# Interface mutations in a minibinder against a Bacillaceae thioredoxin

The target is a thiol reductase thioredoxin from Bacillaceae, and the binder is a 91-residue minibinder.

Target sequence: MQEWTEEIVNENINKEGYRFLYFYTPLCGTCQLAKKMLEVSEKVLPDVNIGVANLNYMPNKASEFKIESVPCLLILKDGKLEEKVYAFHSVENIIGKLGSYESALR

Starting binder sequence: QSEIDKEMEKMEKLLKSLADDDAYRFMILPHEEDGKLKFEINFKSESKKKLKKFIKKALKKSPDLKPISEIEKSEDDGWYVQKFTQPVENQ

Predicted structure:
């Protein structure tokens, strides 16, 4: 997964198709595990690319997307917020969710 | 920035200790208002009762926390959220 600056975030959230953006904060203890789950999920799903962003560097994104807590995965379609994911129960659950969006692209 | 980072780390450790199961979530973000540094805290729990308990414990340890929202039900997952703020020292 690639770390995104606010500029890269802004460039990607308005793009056509499905976009995946993971927000964390450095002091968030559960965010490291969630990040690892997403890294594994991305390797299994060839058409899924997840951007990673530190919310402390772009706190206005929390207001823009109404992010309630971290870790948080945003799923966007054609520049519109489709889902916010706060629960990272297992790699299998994440793969199932992201895979459903990848299939819809086809 | 170093002072706000220290205050946020202290708050993170406190809330992590209070959020001892999956029924509790939170977020701490830096915020600047009128040239003064603050941070905002979202308290989030699966029920109003658990949310109030979480906040009550946090206020006992950090009495300077002030609510800036009512308790609201999340459209994202049906949990309950209330937002607070606390100024960083040297305002």
């Amino acid at each position: 997964m690639q770390e995104w600056t606010e500029e890269i975030v802004n460039e990607n959230i308005n793009k056509e198709g499905y976009r995946f953006l993971y927000f964390y904060t450095p002091l968030c203890g559960t965010c490291q595990l969630a990040k690892k789950m997403l890294e594994v999920s991305e390797k299994v799903l060839p058409d899924v690319n997840i951007g990673v962003a530190n919310l402390n560097y772009m706190p206005n994104k929390a207001s823009e997307f109404k992010i309630e807590s971290v870790p948080c995965l945003l799923i966007l379609k054609d520049g519109k917020l489709e889902e916010k994911v706060y629960a990272f129960h297992s790699v299998e659950n994440i793969i199932g969710k992201l895979g459903s969006y990848e299939s819809a692209l086809r | 920035q170093s002072e706000i980072d220290k205050e946020m780390e202290k708050m993170e450790k406190l809330l992590k200790s209070l959020a001892d199961d999956d029924a509790y979530r939170f977020m701490i973000l830096p915020h600047e208002e009128d040239g003064k540094l603050k941070f905002e805290i979202n308290f989030k729990s699966e029920s109003k009762k658990k949310l109030k308990k979480f906040i009550k414990k946090a206020l006992k340890k950090s009495p300077d926390l002030k609510p800036i929202s009512e308790i609201e039900k999340s459209e994202d997952d049906g949990w309950y959220v209330q937002k607070f703020t606390q100024p960083v020292e040297n305002q």

The site on the target consists largely of loops. It includes the stretch from Thr25 to Thr30, with hydrophobic Leu27, and the loop from Lys66 to Pro71, with acidic Glu68. Helical residues Leu55, Asn56, Pro59 and Ala62, together with Lys84 and Tyr86, complete it. All structures and effects described here are computed rather than measured. Mutations always refer to the binder, and each variant is built from and compared with the running best, initially the starting design.

## The first helix and the sheet

Variant 1, with Glu12Gln, Lys16Glu, Phe26Tyr and Val81Leu, is a better predicted binder. In the binder's first helix, Gln12 stays against target Leu27 and adds a hydrogen bond to the Pro26 backbone, plausibly because an amide can donate where a carboxylate cannot. Binder Glu16 meets target Cys28 and bonds to the backbone of Gly29, which the lysine only grazes. In the sheet, binder Tyr26 remains peripheral and Leu81 keeps the contact with target Glu68. All four mutations are carried forward, their individual contributions unresolved.

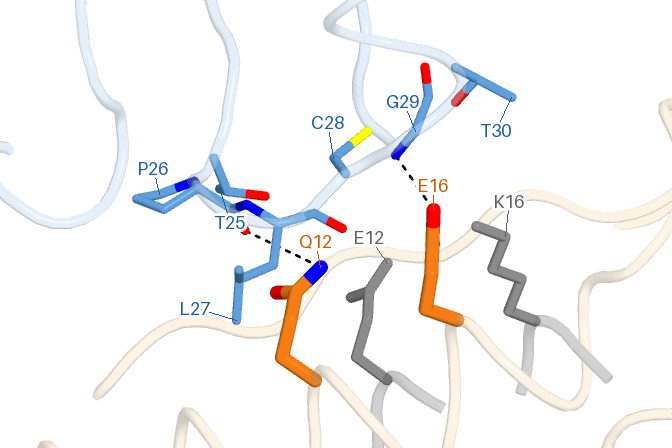
Glu12Gln and Lys16Glu beside target Pro26 to Gly29, with old side chains gray, new ones orange and target residues blue. The close-ups each come from a single predicted structure, whose polar contacts are dashed; the text follows the consensus of the predictions, so the two can differ.

Variant 2 combines Glu16Asp, Met27Leu, Pro30Leu and Asn42Asp, which are expected to hurt greatly. The shorter Asp16 loses the bond to target Gly29. Asp42 loses the bond to the backbone of target Glu68 and brings a like charge near it. Leucine at binder position 27 trades target Ile67 and Ser69 for Val70, while position 30 stays marginal.

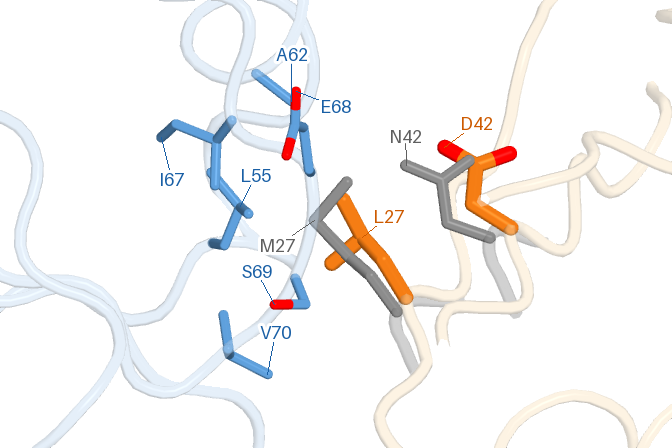
Met27Leu and Asn42Asp with target Leu55, Ala62 and Ile67 to Val70.

With Glu16Met, Met27Leu, Ser74Asp and Asp76Gly, variant 3 is a far poorer predicted binder. It cannot be placed reliably on the target. The mutations remove the groups that bond to target Gly29, Glu68, Lys84 and Tyr86, and binder Asp74 may repel the glutamate to which the serine bonds.

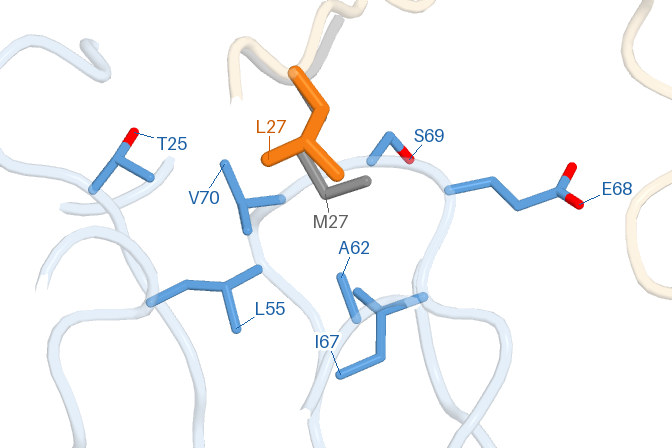
Met27Leu among target Thr25, Leu55, Ala62 and Ile67 to Val70.

Glu9Phe, Glu16Phe, Ser74Tyr and Leu81Asn, in variant 4, are expected to hurt severely. The binding geometry becomes uncertain. Although phenylalanine might suit target Leu27, it cannot replace binder Glu16 as a hydrogen-bond acceptor. Beside target Glu68, a small serine becomes bulky and a leucine turns polar.

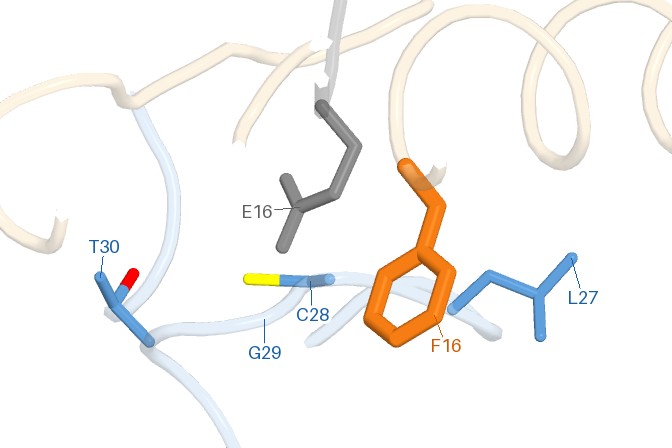
Glu16Phe beside target Leu27 to Thr30.

Variant 5 introduces Arg25His, Met27Lys and Lys44Trp into the first two strands and is a much poorer predicted binder. No dependable arrangement emerges. Tryptophan cannot keep the salt bridge to target Glu68, lysine puts a charge where methionine lies against target Leu55 and Ile67, and histidine may not reach target Thr30.

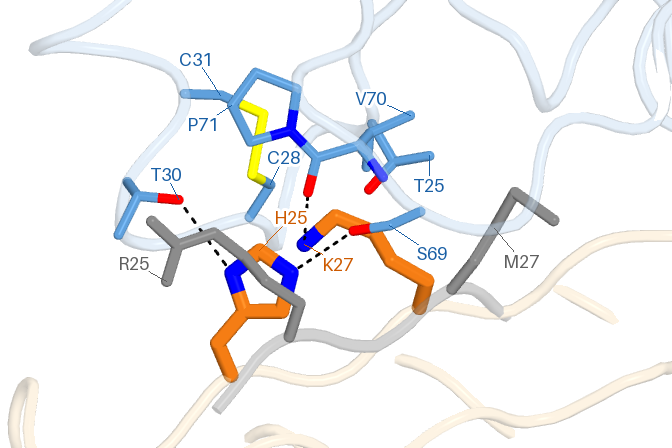
Met27Lys and Arg25His with target residues including Thr25, Thr30, Ser69 and Val70.

## The framework and the residues around target Glu68

Variant 6 carries Asp21Gly, His31Gly and Ser45Ala, a combination expected to help. These loop and strand positions have no persistent target contact before or after, so contacts do not explain the gain. The variant becomes the running best.

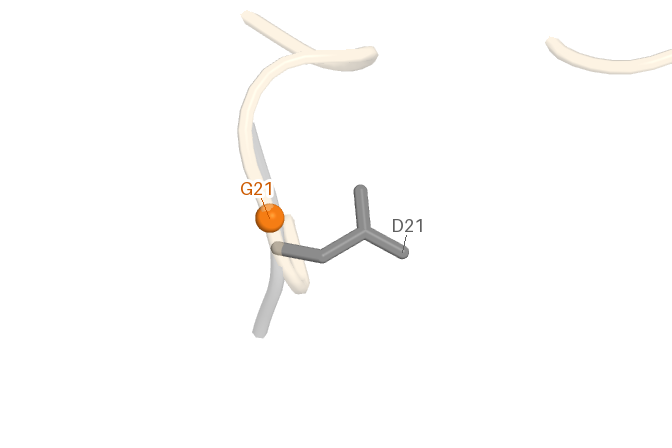
Asp21Gly in a binder loop, with no target residue near enough to draw.

Gln12Glu, Asn42Asp and Asp77Ser make variant 7 a far poorer predicted binder. Its position on the target is unresolved. Two amides become acids, including binder Asn42, which probably donates its hydrogen bond to the target Glu68 backbone. Replacing binder Asp77 removes a like charge near that glutamate, but also a side chain resting on target Tyr86.

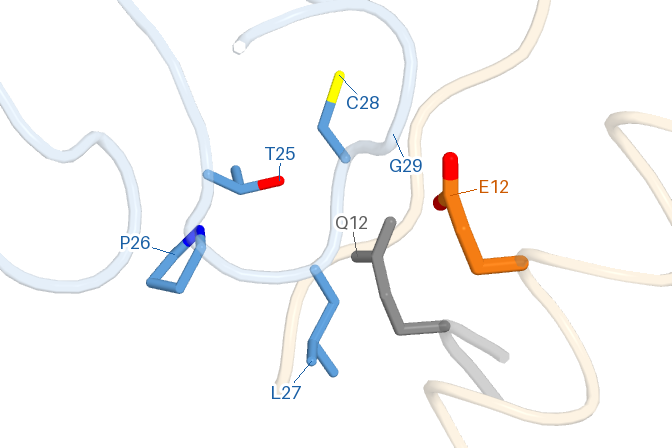
Gln12Glu beside target Thr25 to Gly29.

In variant 8, Glu9Arg, Ser74Leu and Asp76Ile are expected to hurt substantially. The modelled complex is unreliable. The aliphatic replacements cannot reproduce the hydrogen bonds to target Glu68 and Tyr86 or the salt bridge to target Lys84, and arginine reverses a charge beside target Leu27.

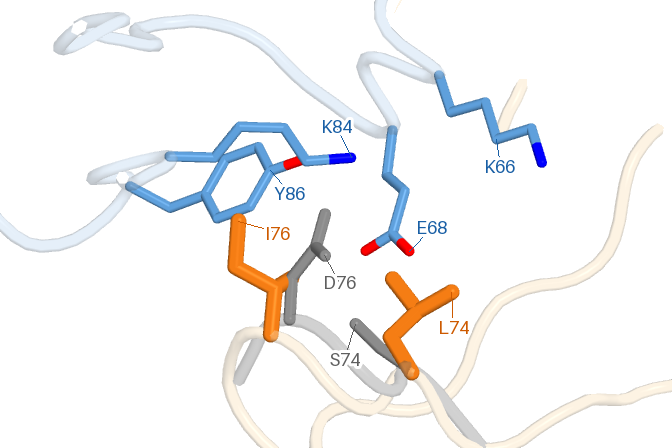
Asp76Ile and Ser74Leu, overlaid on the running best's pose, with target Lys66, Glu68, Lys84 and Tyr86.

Variant 9, with Glu16Gln, Lys44Leu and Leu81Tyr, is a much poorer predicted binder. Binder Leu44 still touches target Glu68 but cannot pair with its charge, and Tyr81 only brushes it. Binder Gln16 loses the bond to target Gly29. A backbone hydrogen bond between binder Tyr26 and target Val70, present in the running best, also disappears, suggesting a wider shift.

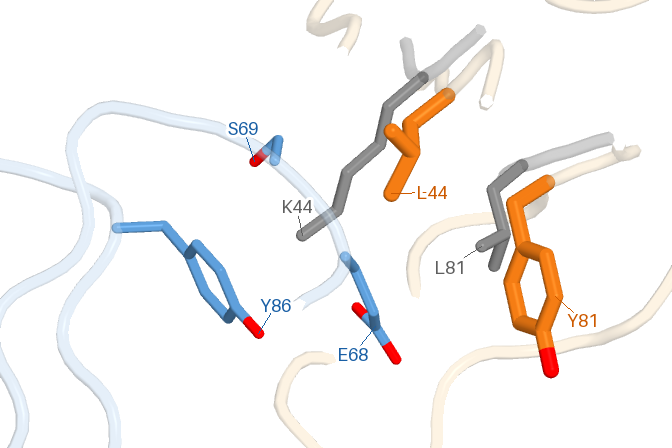
Lys44Leu and Leu81Tyr with target Glu68, Ser69 and Tyr86.

Gln12Glu, Tyr26Trp and Asp77Leu, together in variant 10, are expected to hurt greatly. Binder Glu12 stays on target Leu27, but Trp26 lacks the backbone bond to target Val70, perhaps because its larger ring displaces the strand. Binder Leu77 leaves target Tyr86. New hydrogen bonds elsewhere, to target Glu68 and Ser69, do not compensate.

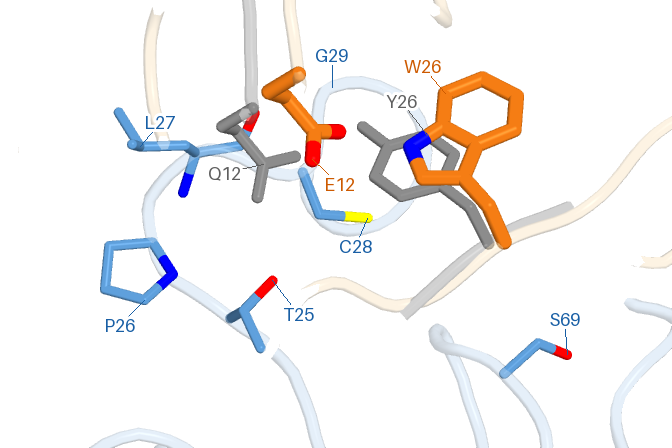
Gln12Glu and Tyr26Trp with target Thr25 to Gly29 and Ser69.

Variant 11 has Gln12Ile, Asn42Lys and Asp76Arg and is a far poorer predicted binder. It has no trustworthy docked structure. Positive charge might seem suited to target Glu68, but lysine replaces the amide that bonds to its backbone, and arginine replaces the salt-bridge partner of target Lys84 with a like charge. Isoleucine removes the amide beside target Leu27.

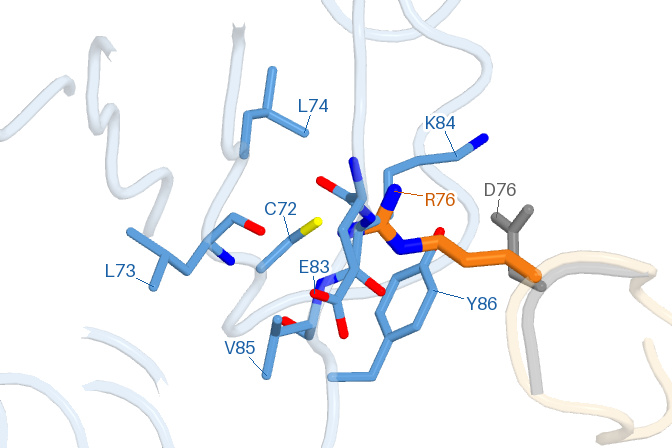
Asp76Arg, overlaid on the running best's pose, with target residues including Glu83 to Tyr86.

## The periphery and the contacts near target Leu27

Lys38Val, Lys66Glu and Lys83Arg make variant 12 a better predicted binder. None of these binder positions steadily touches the target, and the only contact change is the loss of one between binder Met27 and target Ala62. An effect on the fold or overall charge is possible, but the contacts offer no explanation. All three mutations join the running best.

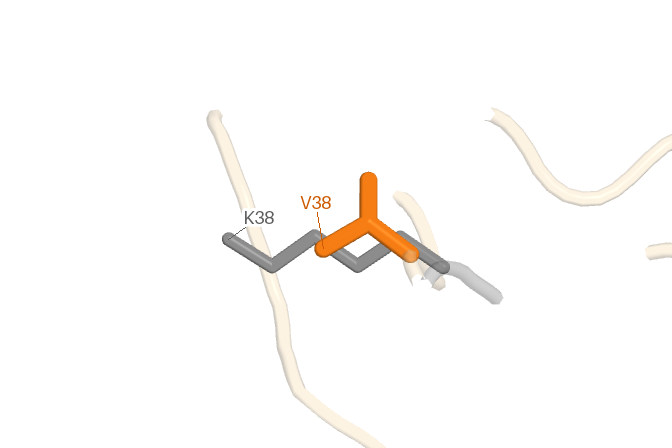
Lys38Val in the binder's second strand, with no target residue near enough to draw.

Variant 13 combines Lys13Ser, Asp22Glu and Ala58Val, which are expected to hurt. The long chain of binder Lys13 lies against target Leu27, which serine hardly reaches, and binder Arg25 loses target Thr30. Reduced packing is a plausible cause, although the other two mutations, away from the interface, may contribute.

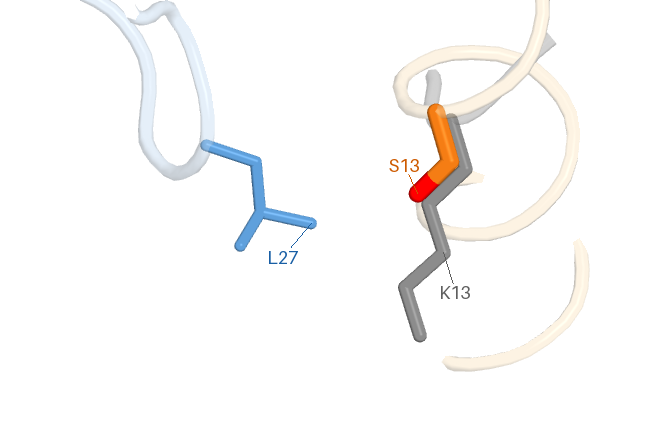
Lys13Ser beside target Leu27.

With Glu16Gln, Tyr26Leu, Lys44Arg and Ser74Met, variant 14 is a much poorer predicted binder. Binder positions 16 and 26 both disengage. Binder Arg44 keeps its charge but bonds to target Ser69 instead of forming the Glu68 salt bridge, while binder Met74 touches that glutamate without a hydrogen bond.

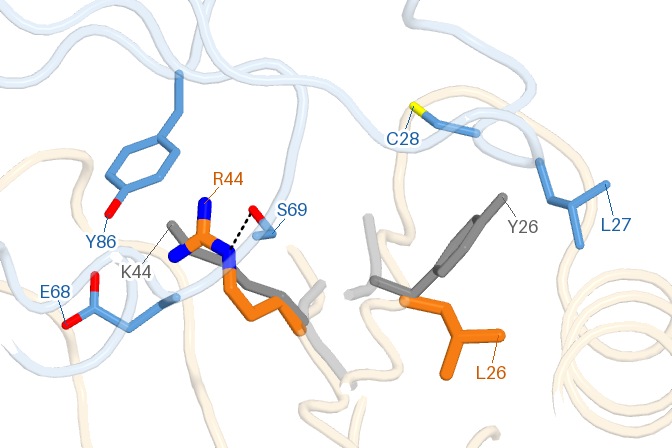
Lys44Arg and Tyr26Leu with target Leu27, Cys28, Glu68, Ser69 and Tyr86.

Met8His, Met27Arg and Asp76Trp, in variant 15, are expected to hurt severely. The binder sits differently, with His8 against target Leu27. Binder Arg27 engages only target Ser69, whereas methionine spans Ile67 to Val70. Binder Trp76 touches target Tyr86 but loses both the hydrogen bond to it and the salt bridge to Lys84.

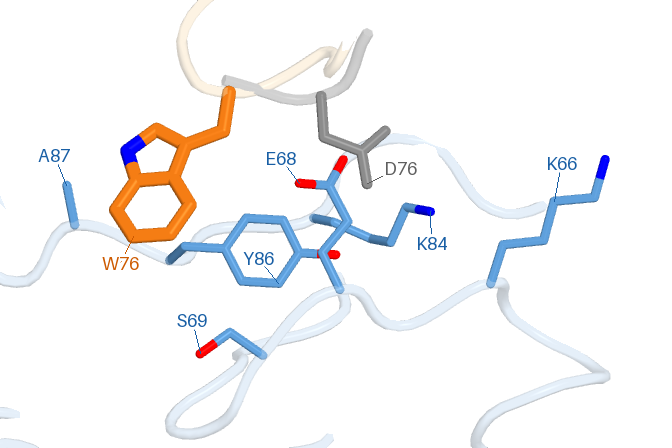
Asp76Trp with target residues including Glu68, Lys84 and Tyr86.

Variant 16 carries Met8Leu, Glu16Gln and Asn42Asp and is a far poorer predicted binder. Binder position 8 stays marginal, and Gln16 here keeps the bond to target Gly29 while losing Cys28. Binder Asp42 again fails to bond to the target Glu68 backbone, consistent with a need for the neutral amide.

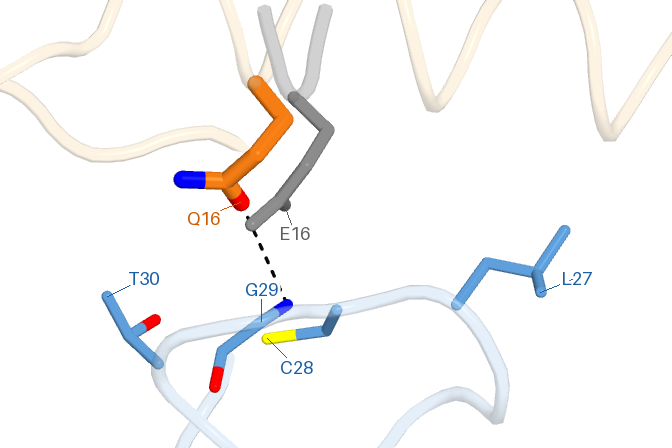
Glu16Gln beside target Leu27 to Thr30.

In variant 17, Glu16Asn, Tyr26Met and Ser74Arg are expected to hurt greatly. Binder Met26 keeps the backbone bond to target Val70, so that bond does not require a ring, and binder Arg74 gains a salt bridge to target Glu68. However, the short Asn16 loses its hold on target Cys28 and Gly29, and binder Gln12 its bond to target Pro26. These losses may outweigh the new charge pair.

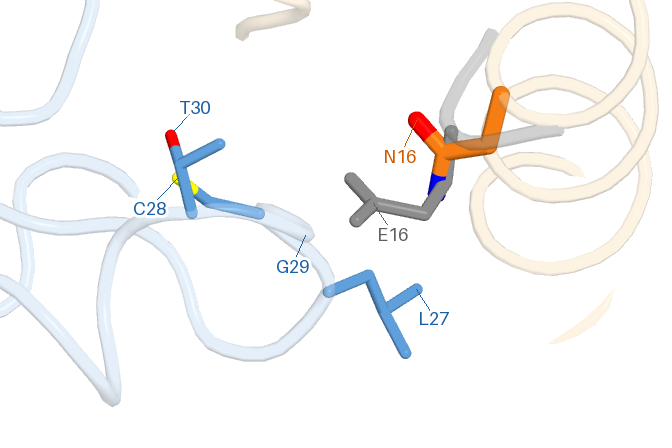
Glu16Asn beside target Leu27 to Thr30.

Met8Trp, Arg25Tyr and Tyr26Arg make variant 18 a much poorer predicted binder. Its placement is too uncertain to assign contacts. The neighbouring strand mutations may disturb the segment that meets target Thr30 and Val70, while tryptophan adds bulk at the rim.

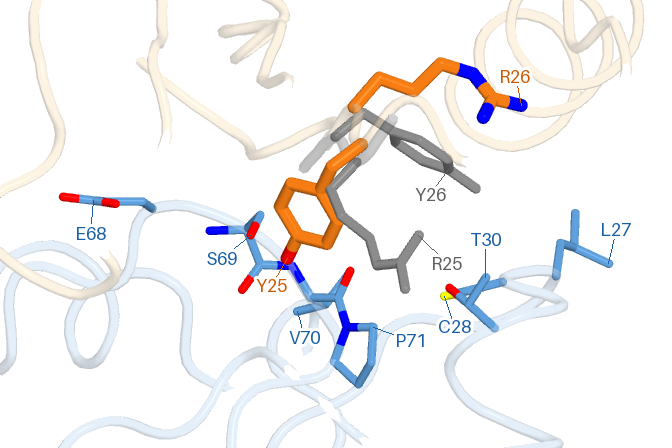
Tyr26Arg and Arg25Tyr, overlaid on the running best's pose, with target residues including Thr30, Ser69 and Val70.

## What the target wants from a binder

The overall best is variant 12, which also carries the mutations of variants 1 and 6. It is a far better predicted binder than the starting design, and its interface is modelled with confidence.

Final binder sequence: QSEIDKEMEKMQKLLESLADGDAYRYMILPGEEDGKLVFEINFKAESKKKLKKFIKKALKKSPDLEPISEIEKSEDDGWYLQRFTQPVENQ

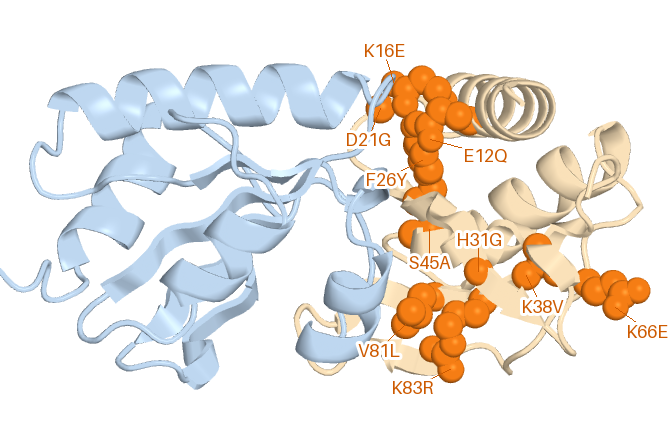
The final complex, with the target pale blue, the binder pale orange and side chains that differ from the start as orange spheres.

Because every variant changes several residues, preferences at single positions are inferences. On the binder's first helix, the predictions favor long side chains at positions 9, 12 and 13 around target Leu27, with Gln12 able to bond to the target Pro26 backbone. Glutamate at position 16 reaches both target Cys28 and Gly29. On the first strand, they favor Arg25 against target Thr30, Tyr26 pairing its backbone with target Val70, and flexible, uncharged Met27 along target Ile67 to Val70. Binder Leu29 and Pro30 cover the nonpolar patch at target Leu55 and Pro59.

Around target Glu68, the favored binder residues are Asn42 for its backbone, Lys44 for its charge, Ser74 as a small hydrogen-bond partner and Leu81 for packing. Binder Asp76 links target Lys84 and Tyr86 despite the nearby like charge. The predictions disfavor charge at binder positions 27 and 42, shorter side chains at 16, and hydrophobic replacements for the polar contacts. They favor keeping this network intact while varying framework positions outside it.